The surface we looked at belongs to a CENP-V/GFA domain-containing protein from Alphaproteobacteria. It is mostly loops, with parts of strands and helices, and the binder covering it was a nanobody.

Target sequence: MTGTCLCGAVSVTIDAKPDFIHDCNCDLCRKSGGAWGYFSASQISTDGSTLSVMRTDKAEPAAEVHSCRSCSATTHFTMAKSFTDKHGPIDMVGVNMRLFSPMDLEGVEVRFPNGRDWSGDGAFEYRRPAITIGDDIGW

Starting nanobody: EVQLVESGGGLVQAGGSLGLSCSASGLDFSRYDMGWYRQAPGKQREFVARISNYGRLFYADTVKGRFTISRDNAKNTVYLQMNSLKPEDTAVYYCSSLGVFLKFYWGQGTLVTVSS

Structure prediction before any mutation:
């Protein structure tokens, strides 16, 4: 299945629905608009030109967030080189699931981590119950 | 509670072999990347090997061709086979897990001593 940015210049193709979507309320996620499905690099392909940036509000950011150069839609994140240089290679790409039609995501659980209050250590707490995407459930 | 328990450490002669294992509990093992790190006296902890939840393998350059990481999801266990051991491989070896939250969990460590 394929999701696109607003203008269509960037596309992200995935082999299958994600196991769940994280709709986190931390500053990165709120300000980028990203809601993430997580994939191996082998499970996705991207096409089109993006601008990547690292968050500036943390000392050791783990991810580079990508957006369309033309329409600014957030598309995906990749592992920051500085993070993998320190910790070794990590095979993970986050895809902004808002690029996809809700019809393509039917049956997928959306989880709502409280990233705003998370210390960076320990398990996430959730700020509301998870929902499952369907005909009557808007996400 | 996530628990990672290493075993298999010990004293071995240079050129010898040793197998480490790490049993995991308190997590959905098949969804986690599993790895090994090591810390020699006076040095920082360094990456040794990782096996992703999709089975992709990564090794530090210093161990490529000598060490092999593997996992058995049915047993919630990750392994590190170490061959052609050198004195510079002497360290405490730590099992690690890494989930989609980019959070590391660590075991207590197991000591490997390689004598010349």
């Amino acid at each position: 299945m394929t999701g696109t940015c607003l203008c269509g210049a960037v596309s992200v193709t995935i082999d299958a629905k994600p196991d769940f979507i994280h709709d986190c309320n931390c500053d990165l996620c709120r300000k980028s608009g990203g809601a993430w499905g997580y994939f191996s690099a082998s499970q996705i392909s991207t096409d089109g030109s993006t601008l990547s940036v690292m968050r500036t509000d943390k000392a050791e950011p783990a991810a580079e967030v990508h957006s369309c150069r033309s329409c600014s839609a957030t598309t995906h994140f990749t592992m920051a080189k500085s993070f993998t240089d320190k910790h070794g290679p990590i095979d993970m790409v986050g895809v902004n699931m808002r690029l996809f039609s809700p019809m393509d995501l039917e049956g997928v659980e959306v989880r709502f981590p409280n990233g705003r209050d998370w210390s960076g250590d320990g398990a996430f707490e959730y700020r509301r119950p998870a929902i499952t995407i369907g005909d009557d459930i808007g996400w | 509670e996530v628990q990672l328990v290493e075993s298999g450490g010990g004293l071995v002669q240079a050129g010898g072999s040793l197998g480490l294992s790490c049993s995991a509990s308190g997590l959905d093992f098949s969804r986690y990347d599993m790895g090994w790190y090591r810390q020699a006296p006076g040095k920082q902890r360094e990456f040794v090997a990782r096996i992703s939840n999709y089975g992709r393998l990564f090794y530090a350059d210093t161990v490529k061709g000598r060490f092999t990481i593997s996992r058995d999801n049915a047993k919630n266990t990750v392994y590190l086979q170490m061959n052609s051991l050198k004195p510079e491989d002497t360290a405490v070896y730590y099992c690690s897990s890494l989930g989609v939250f980019l959070k590391f969990y660590w075991g207590q460590g197991t000591l490997v001593t390689v004598s010349s």

Everything I say about structures and binding comes from computation, with nothing measured. Residues are numbered sequentially along each chain, without an antibody numbering scheme. Each mutant changed one nanobody residue in the baseline, meaning the best design up to that point.

## F101G in CDR3

We began with the binder's Phe101, which rested against the target's His22 and Phe124. Predicted affinity after F101G stood about level with the baseline. Glycine only grazed the target's Trp118 and Phe124, so the ring apparently contributed little.

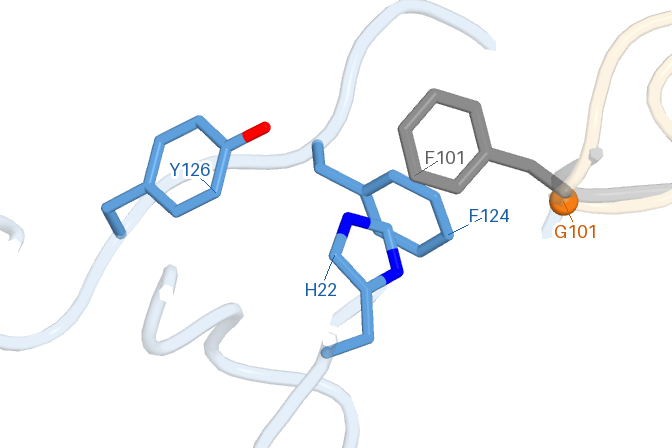
F101G near the target's His22, Phe124 and Tyr126, with the old side chain gray, the new one orange and target residues blue. Only one of the repeated predictions is pictured each time, with dashes for its possible hydrogen bonds; only those that persist from model to model count as bonds in the text.

## R50G in CDR2

The binder's Arg50 hydrogen-bonded to the target backbone at His87 and Pro89. For R50G, the computed outcome was strongly negative for binding. No reliable pose emerged, which suggests that the arginine helped anchor this target loop.

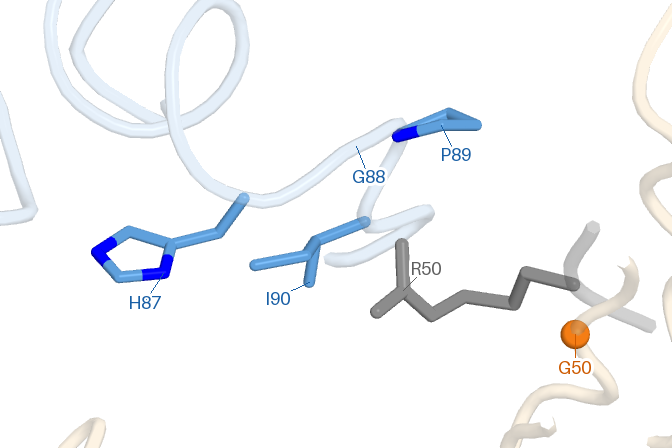
R50G beside the target's His87, Gly88, Pro89 and Ile90.

## Y54W in CDR2

The binder's Tyr54 lay against the target's Phe39, Ser40 and Gln43, hydrogen-bonding to the last. The Y54W form was predicted to perform better than the baseline, and it became the new one. Tryptophan gave up Gln43 but reached Tyr38 and Met92, while the binder's Lys103 stopped packing against Asp121. Covering more nonpolar surface probably outweighed the lost bond.

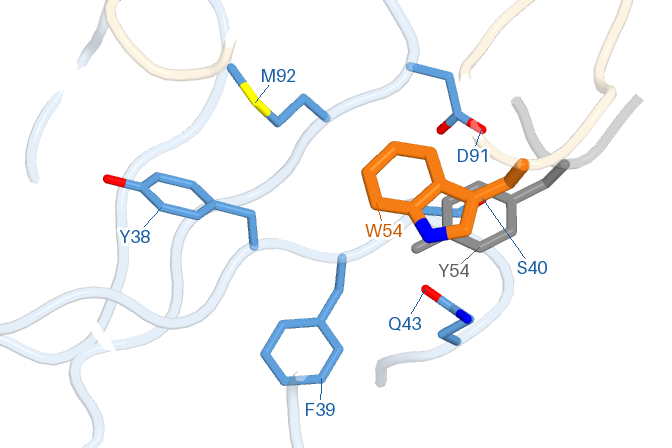
Y54W among the target's Tyr38, Phe39, Ser40, Gln43 and Met92.

## R50K in CDR2

In this baseline, the binder's Arg50 bonded to the backbone of the target's Pro89. Modelling R50K suggested far poorer binding. Yet lysine kept both that bond and the positive charge, so the contacts don't explain the drop. Arginine's longer reach and flat guanidinium group may have mattered.

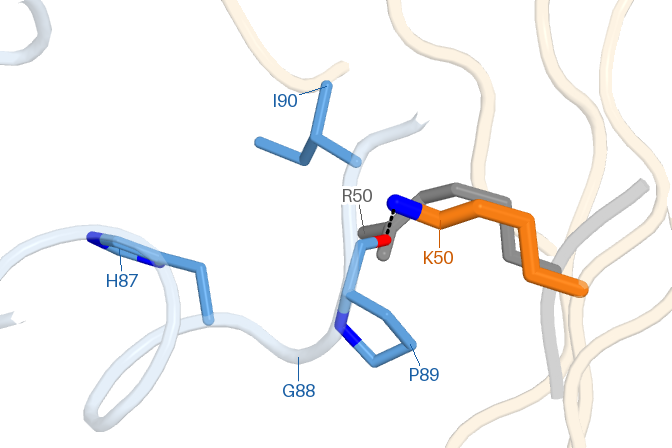
R50K beside the target loop from His87 to Ile90.

## K103V in CDR3

The binder's Lys103 touched the target's Trp118 and Gly120, bonded to the Gly120 backbone and formed a salt bridge with Asp121. With K103V, predicted association was on par with the baseline. Valine kept only Trp118, so I infer that lysine's polar contacts brought little net benefit.

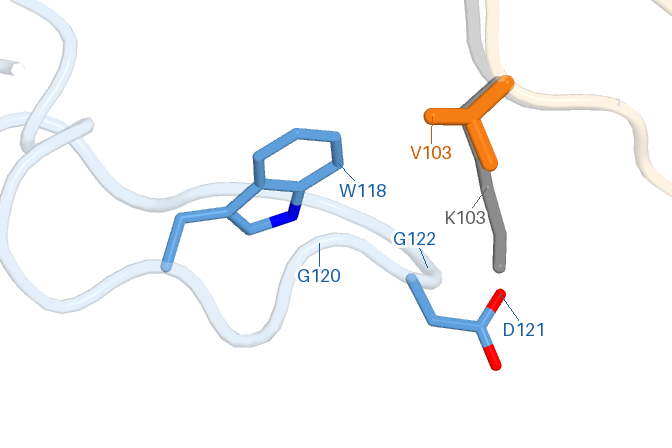
K103V near the target's Trp118, Gly120 and Asp121.

## R56K in CDR2

The binder's Arg56 leaned on the target's Asp91 and formed a salt bridge with it. Expected affinity after R56K stayed roughly level with the baseline. Lysine still touched Asp91 without the bridge; perhaps a nearby positive charge was enough.

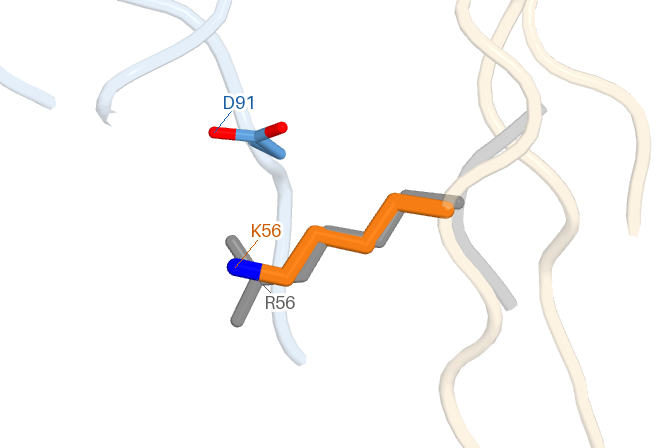
R56K next to the target's Asp91.

## R50W in CDR2

Next, tryptophan replaced the binder's Arg50, the partner of the target's Pro89 backbone. The computed effect of R50W on binding was heavily negative. The complex had no dependable pose, possibly because a rigid, bulky ring could not fit where the flexible arginine had.

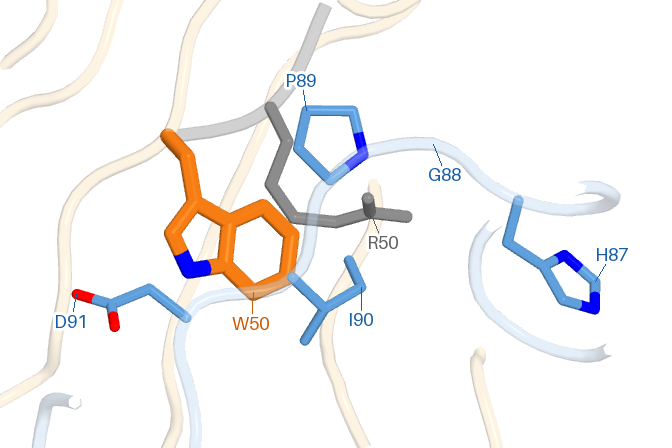
R50W by the target loop from His87 to Asp91.

## F101L in CDR3

The binder's Phe101 now met the target's His22, Pro113, Trp118 and Phe124. The modelled F101L form performed much like the baseline. Leucine retained just Trp118 and Phe124, again suggesting that the ring's wider contacts were dispensable.

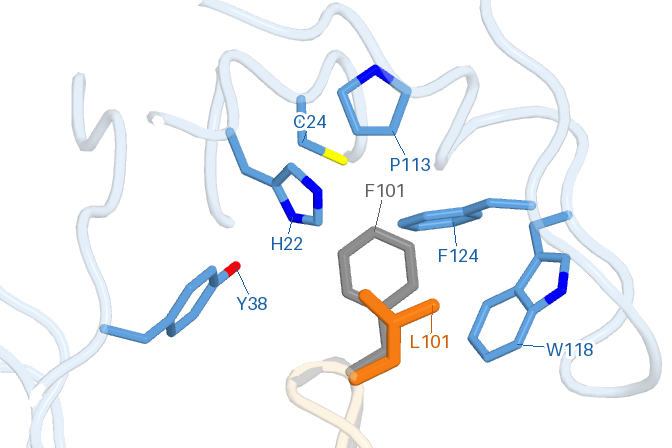
F101L near the target's His22, Pro113, Trp118 and Phe124.

## V100P in CDR3

The binder's Val100 nestled against the target's Tyr38 and Met92. Calculations on V100P pointed to poorer binding than the baseline. Proline kept Tyr38 but traded Met92 for His22, and the binder's Trp54 also left Met92, picking up Gln43. Proline's constrained backbone may have disturbed the packing around that methionine.

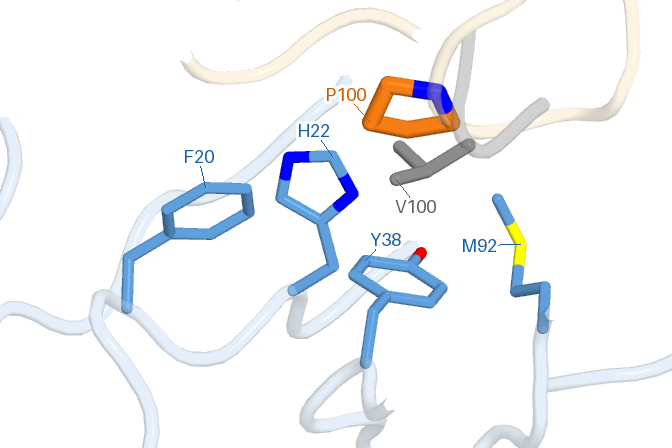
V100P among the target's Phe20, His22, Tyr38 and Met92.

## L102F in CDR3

The binder's Leu102 sat against the target's Ala62, Met79 and Met92. For the binder carrying L102F, computed association roughly matched the baseline. Phenylalanine kept those neighbors and added Phe77 and Phe83. This nonpolar patch seemed to accept a larger side chain without rewarding it.

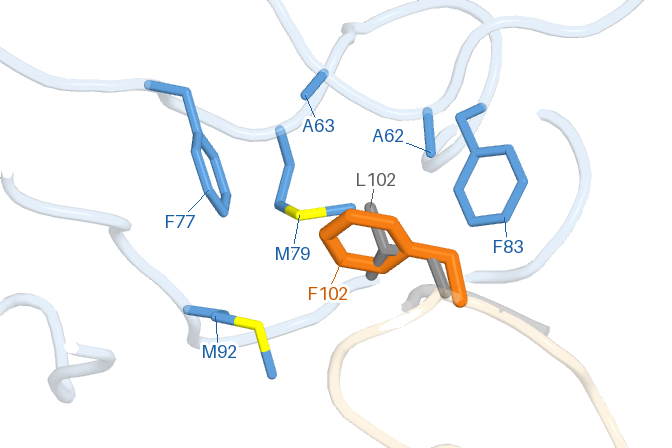
L102F among the target's Ala62, Phe77, Met79, Phe83 and Met92.

## F104W in CDR3

The binder's Phe104 packed against the target's Phe83 and His87. Predicted affinity after F104W fell below the baseline. Tryptophan held only His87. Elsewhere, the binder's Trp54 lost Met92, its Leu102 lost Ala62, and its Lys103 lost the bond to Gly120. The larger ring probably shifted the binder's seating.

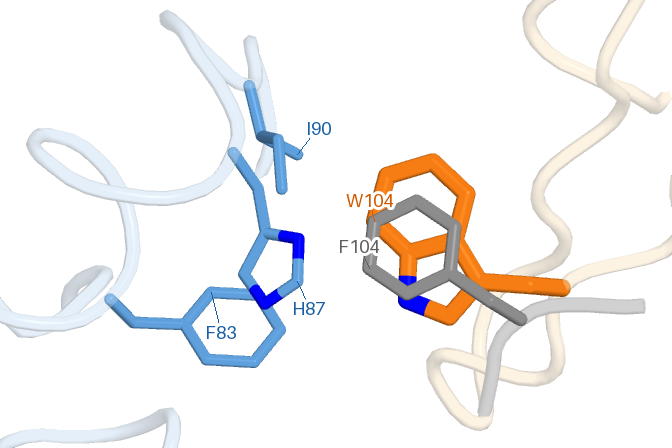
F104W beside the target's Phe83, His87 and Ile90.

## F104P in CDR3

Proline then replaced that same Phe104, the binder's ring against the target's Phe83 and His87. The computed outcome of F104P was sharply negative for binding. Proline made no lasting contact, and although the binder's Leu98 reached Phe83, its Arg31 in CDR1 lost both packing and salt bridge with the target's Asp19. Removing the ring and restricting the backbone may both have hurt.

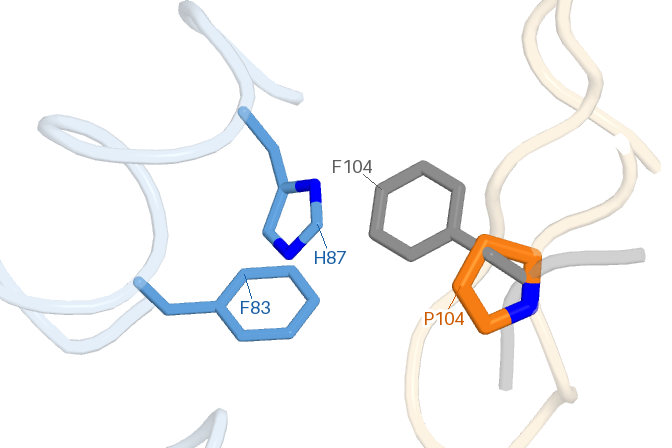
F104P opposite the target's Phe83 and His87.

## F101I in CDR3

We returned to the binder's Phe101, against the target's His22, Pro113, Trp118 and Phe124. The F101I form was expected to perform about as well as the baseline. Isoleucine kept Trp118 and Phe124, while the binder's Trp54 slipped off Met92 and its Tyr105 off Gly122. Position 101 appeared tolerant of both size and shape.

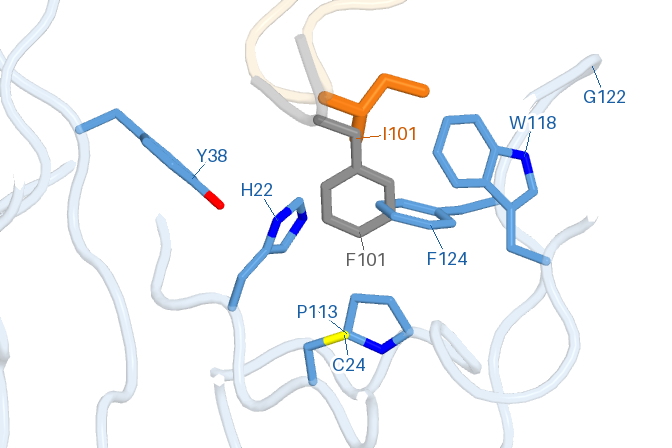
F101I near the target's His22, Pro113, Trp118 and Phe124.

## R50I in CDR2

This change swapped the binder's Arg50, bonded to the target's Pro89 backbone, for a branched hydrocarbon. Modelling R50I indicated weaker binding. Isoleucine touched Pro89 without bonding. The binder's Ser52 gained a hydrogen bond to Asp91, and its Trp54 bonded to Gln43 and touched Asp91, but its Tyr37 and Phe104 lost packing on His87 and Phe83, respectively. The new contacts apparently could not replace arginine's hold.

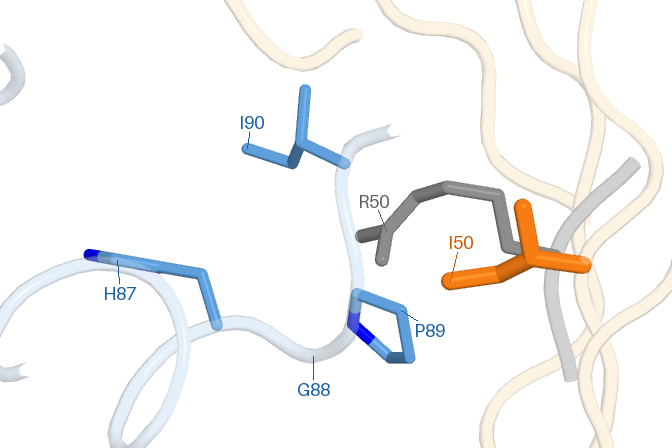
R50I against the target loop from His87 to Ile90.

## R50M in CDR2

Methionine offered a flexible, uncharged substitute for the binder's Arg50 at the target's Pro89 backbone. With R50M, predicted association was disfavored relative to the baseline. Methionine packed against Pro89, and the binder's Ser52 and Trp54 again bonded to Asp91 and Gln43. However, its Tyr37 lost packing on His87, Trp54 on Met92, and Leu102 on Ala62. Nonpolar packing seemed only a partial substitute, though the contacts leave unexplained why lysine fared worse still.

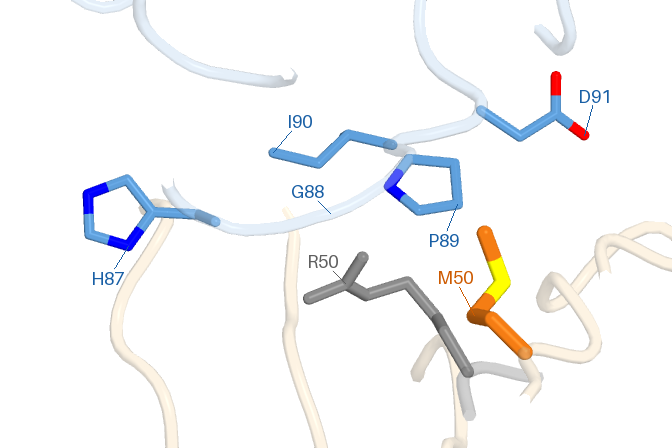
R50M against the target loop from His87 to Asp91.

## R56F in CDR2

Here an aromatic ring replaced the binder's Arg56, the salt-bridge partner of the target's Asp91. Computed affinity after R56F stood below the baseline. Phenylalanine left Asp91 for Ser40. Since lysine had been tolerated, the likely cost was losing a positive side chain beside the aspartate.

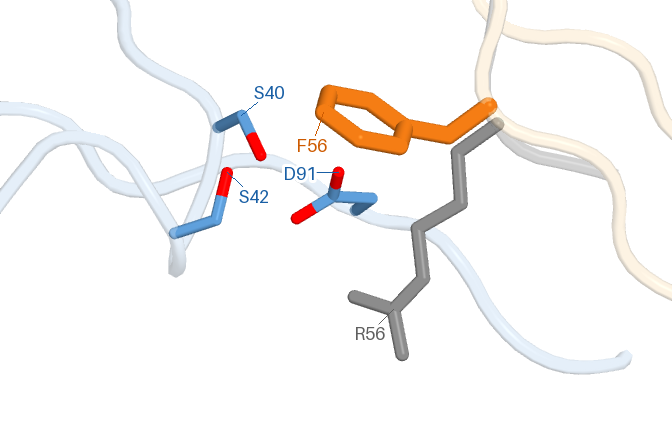
R56F near the target's Ser40, Ser42 and Asp91.

## W54H in CDR2

The binder's Trp54 covered the target's Tyr38, Phe39, Ser40 and Met92. For W54H, the calculation came out negative for binding. Histidine kept only Ser40 and bonded to Gln43, while CDR3 contacts also shifted. As with tyrosine, that bond seemed worth less than tryptophan's broad nonpolar cover.

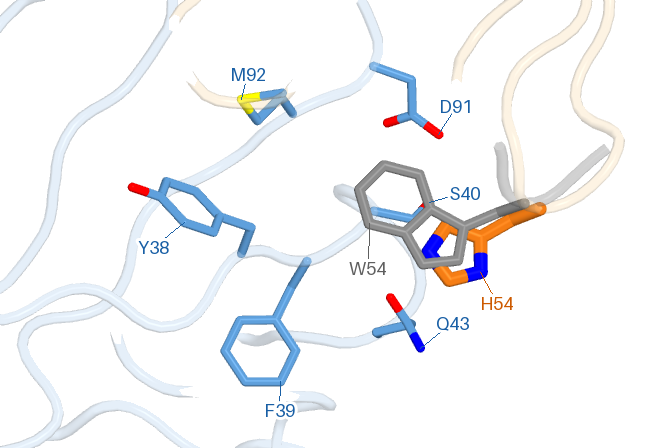
W54H among the target's Tyr38, Phe39, Ser40, Gln43 and Met92.

## K103E in CDR3

This change reversed the charge of the binder's Lys103, which touched the target's Trp118 and Gly120 and paired with Asp121. The K103E form was predicted to outperform the baseline, and it was kept. Glutamate lay against Trp118, Gly122 and Phe124. The binder's Val100 gained Phe20, its Phe101 gained Cys24 and its Tyr105 gained Ala123, though Leu102 lost Ala62 and Tyr105 lost its bond to the Gly122 backbone. Valine had also dropped the salt bridge without benefit, so the gain probably came from CDR3 settling differently.

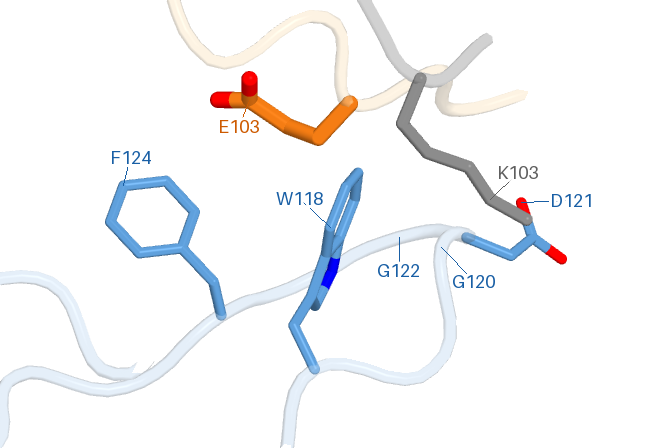
K103E near the target's Trp118, Gly120, Asp121, Gly122 and Phe124.

## What this target wants

The best design carried Y54W and K103E. It had a confidently modelled interface and was predicted to bind far better than the starting nanobody.

Final nanobody: EVQLVESGGGLVQAGGSLGLSCSASGLDFSRYDMGWYRQAPGKQREFVARISNWGRLFYADTVKGRFTISRDNAKNTVYLQMNSLKPEDTAVYYCSSLGVFLEFYWGQGTLVTVSS

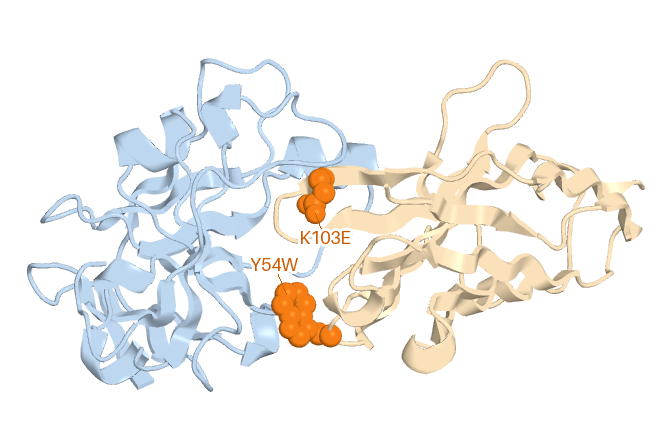
The final complex, with the target pale blue, the binder pale orange and the side chains changed by Y54W and K103E as orange spheres.

So what did the predictions favor? In CDR2, they favored arginine at position 50 for the target backbone at His87 and Pro89, tryptophan at 54 across Tyr38, Phe39 and Met92, and a positive side chain at 56 beside Asp91. In CDR3, they favored valine at 100, leucine or phenylalanine at 102, glutamate at 103, and phenylalanine at 104 against Phe83 and His87. Position 101 accepted every substitute tried. The binder's Arg31, Tyr37, Phe47, Phe58, Leu98 and Tyr105 also made contacts, but were never varied.

The predictions argued against replacing Arg50, even with lysine, and against a smaller ring at 54, phenylalanine at 56, proline at 100 or 104, and tryptophan at 104.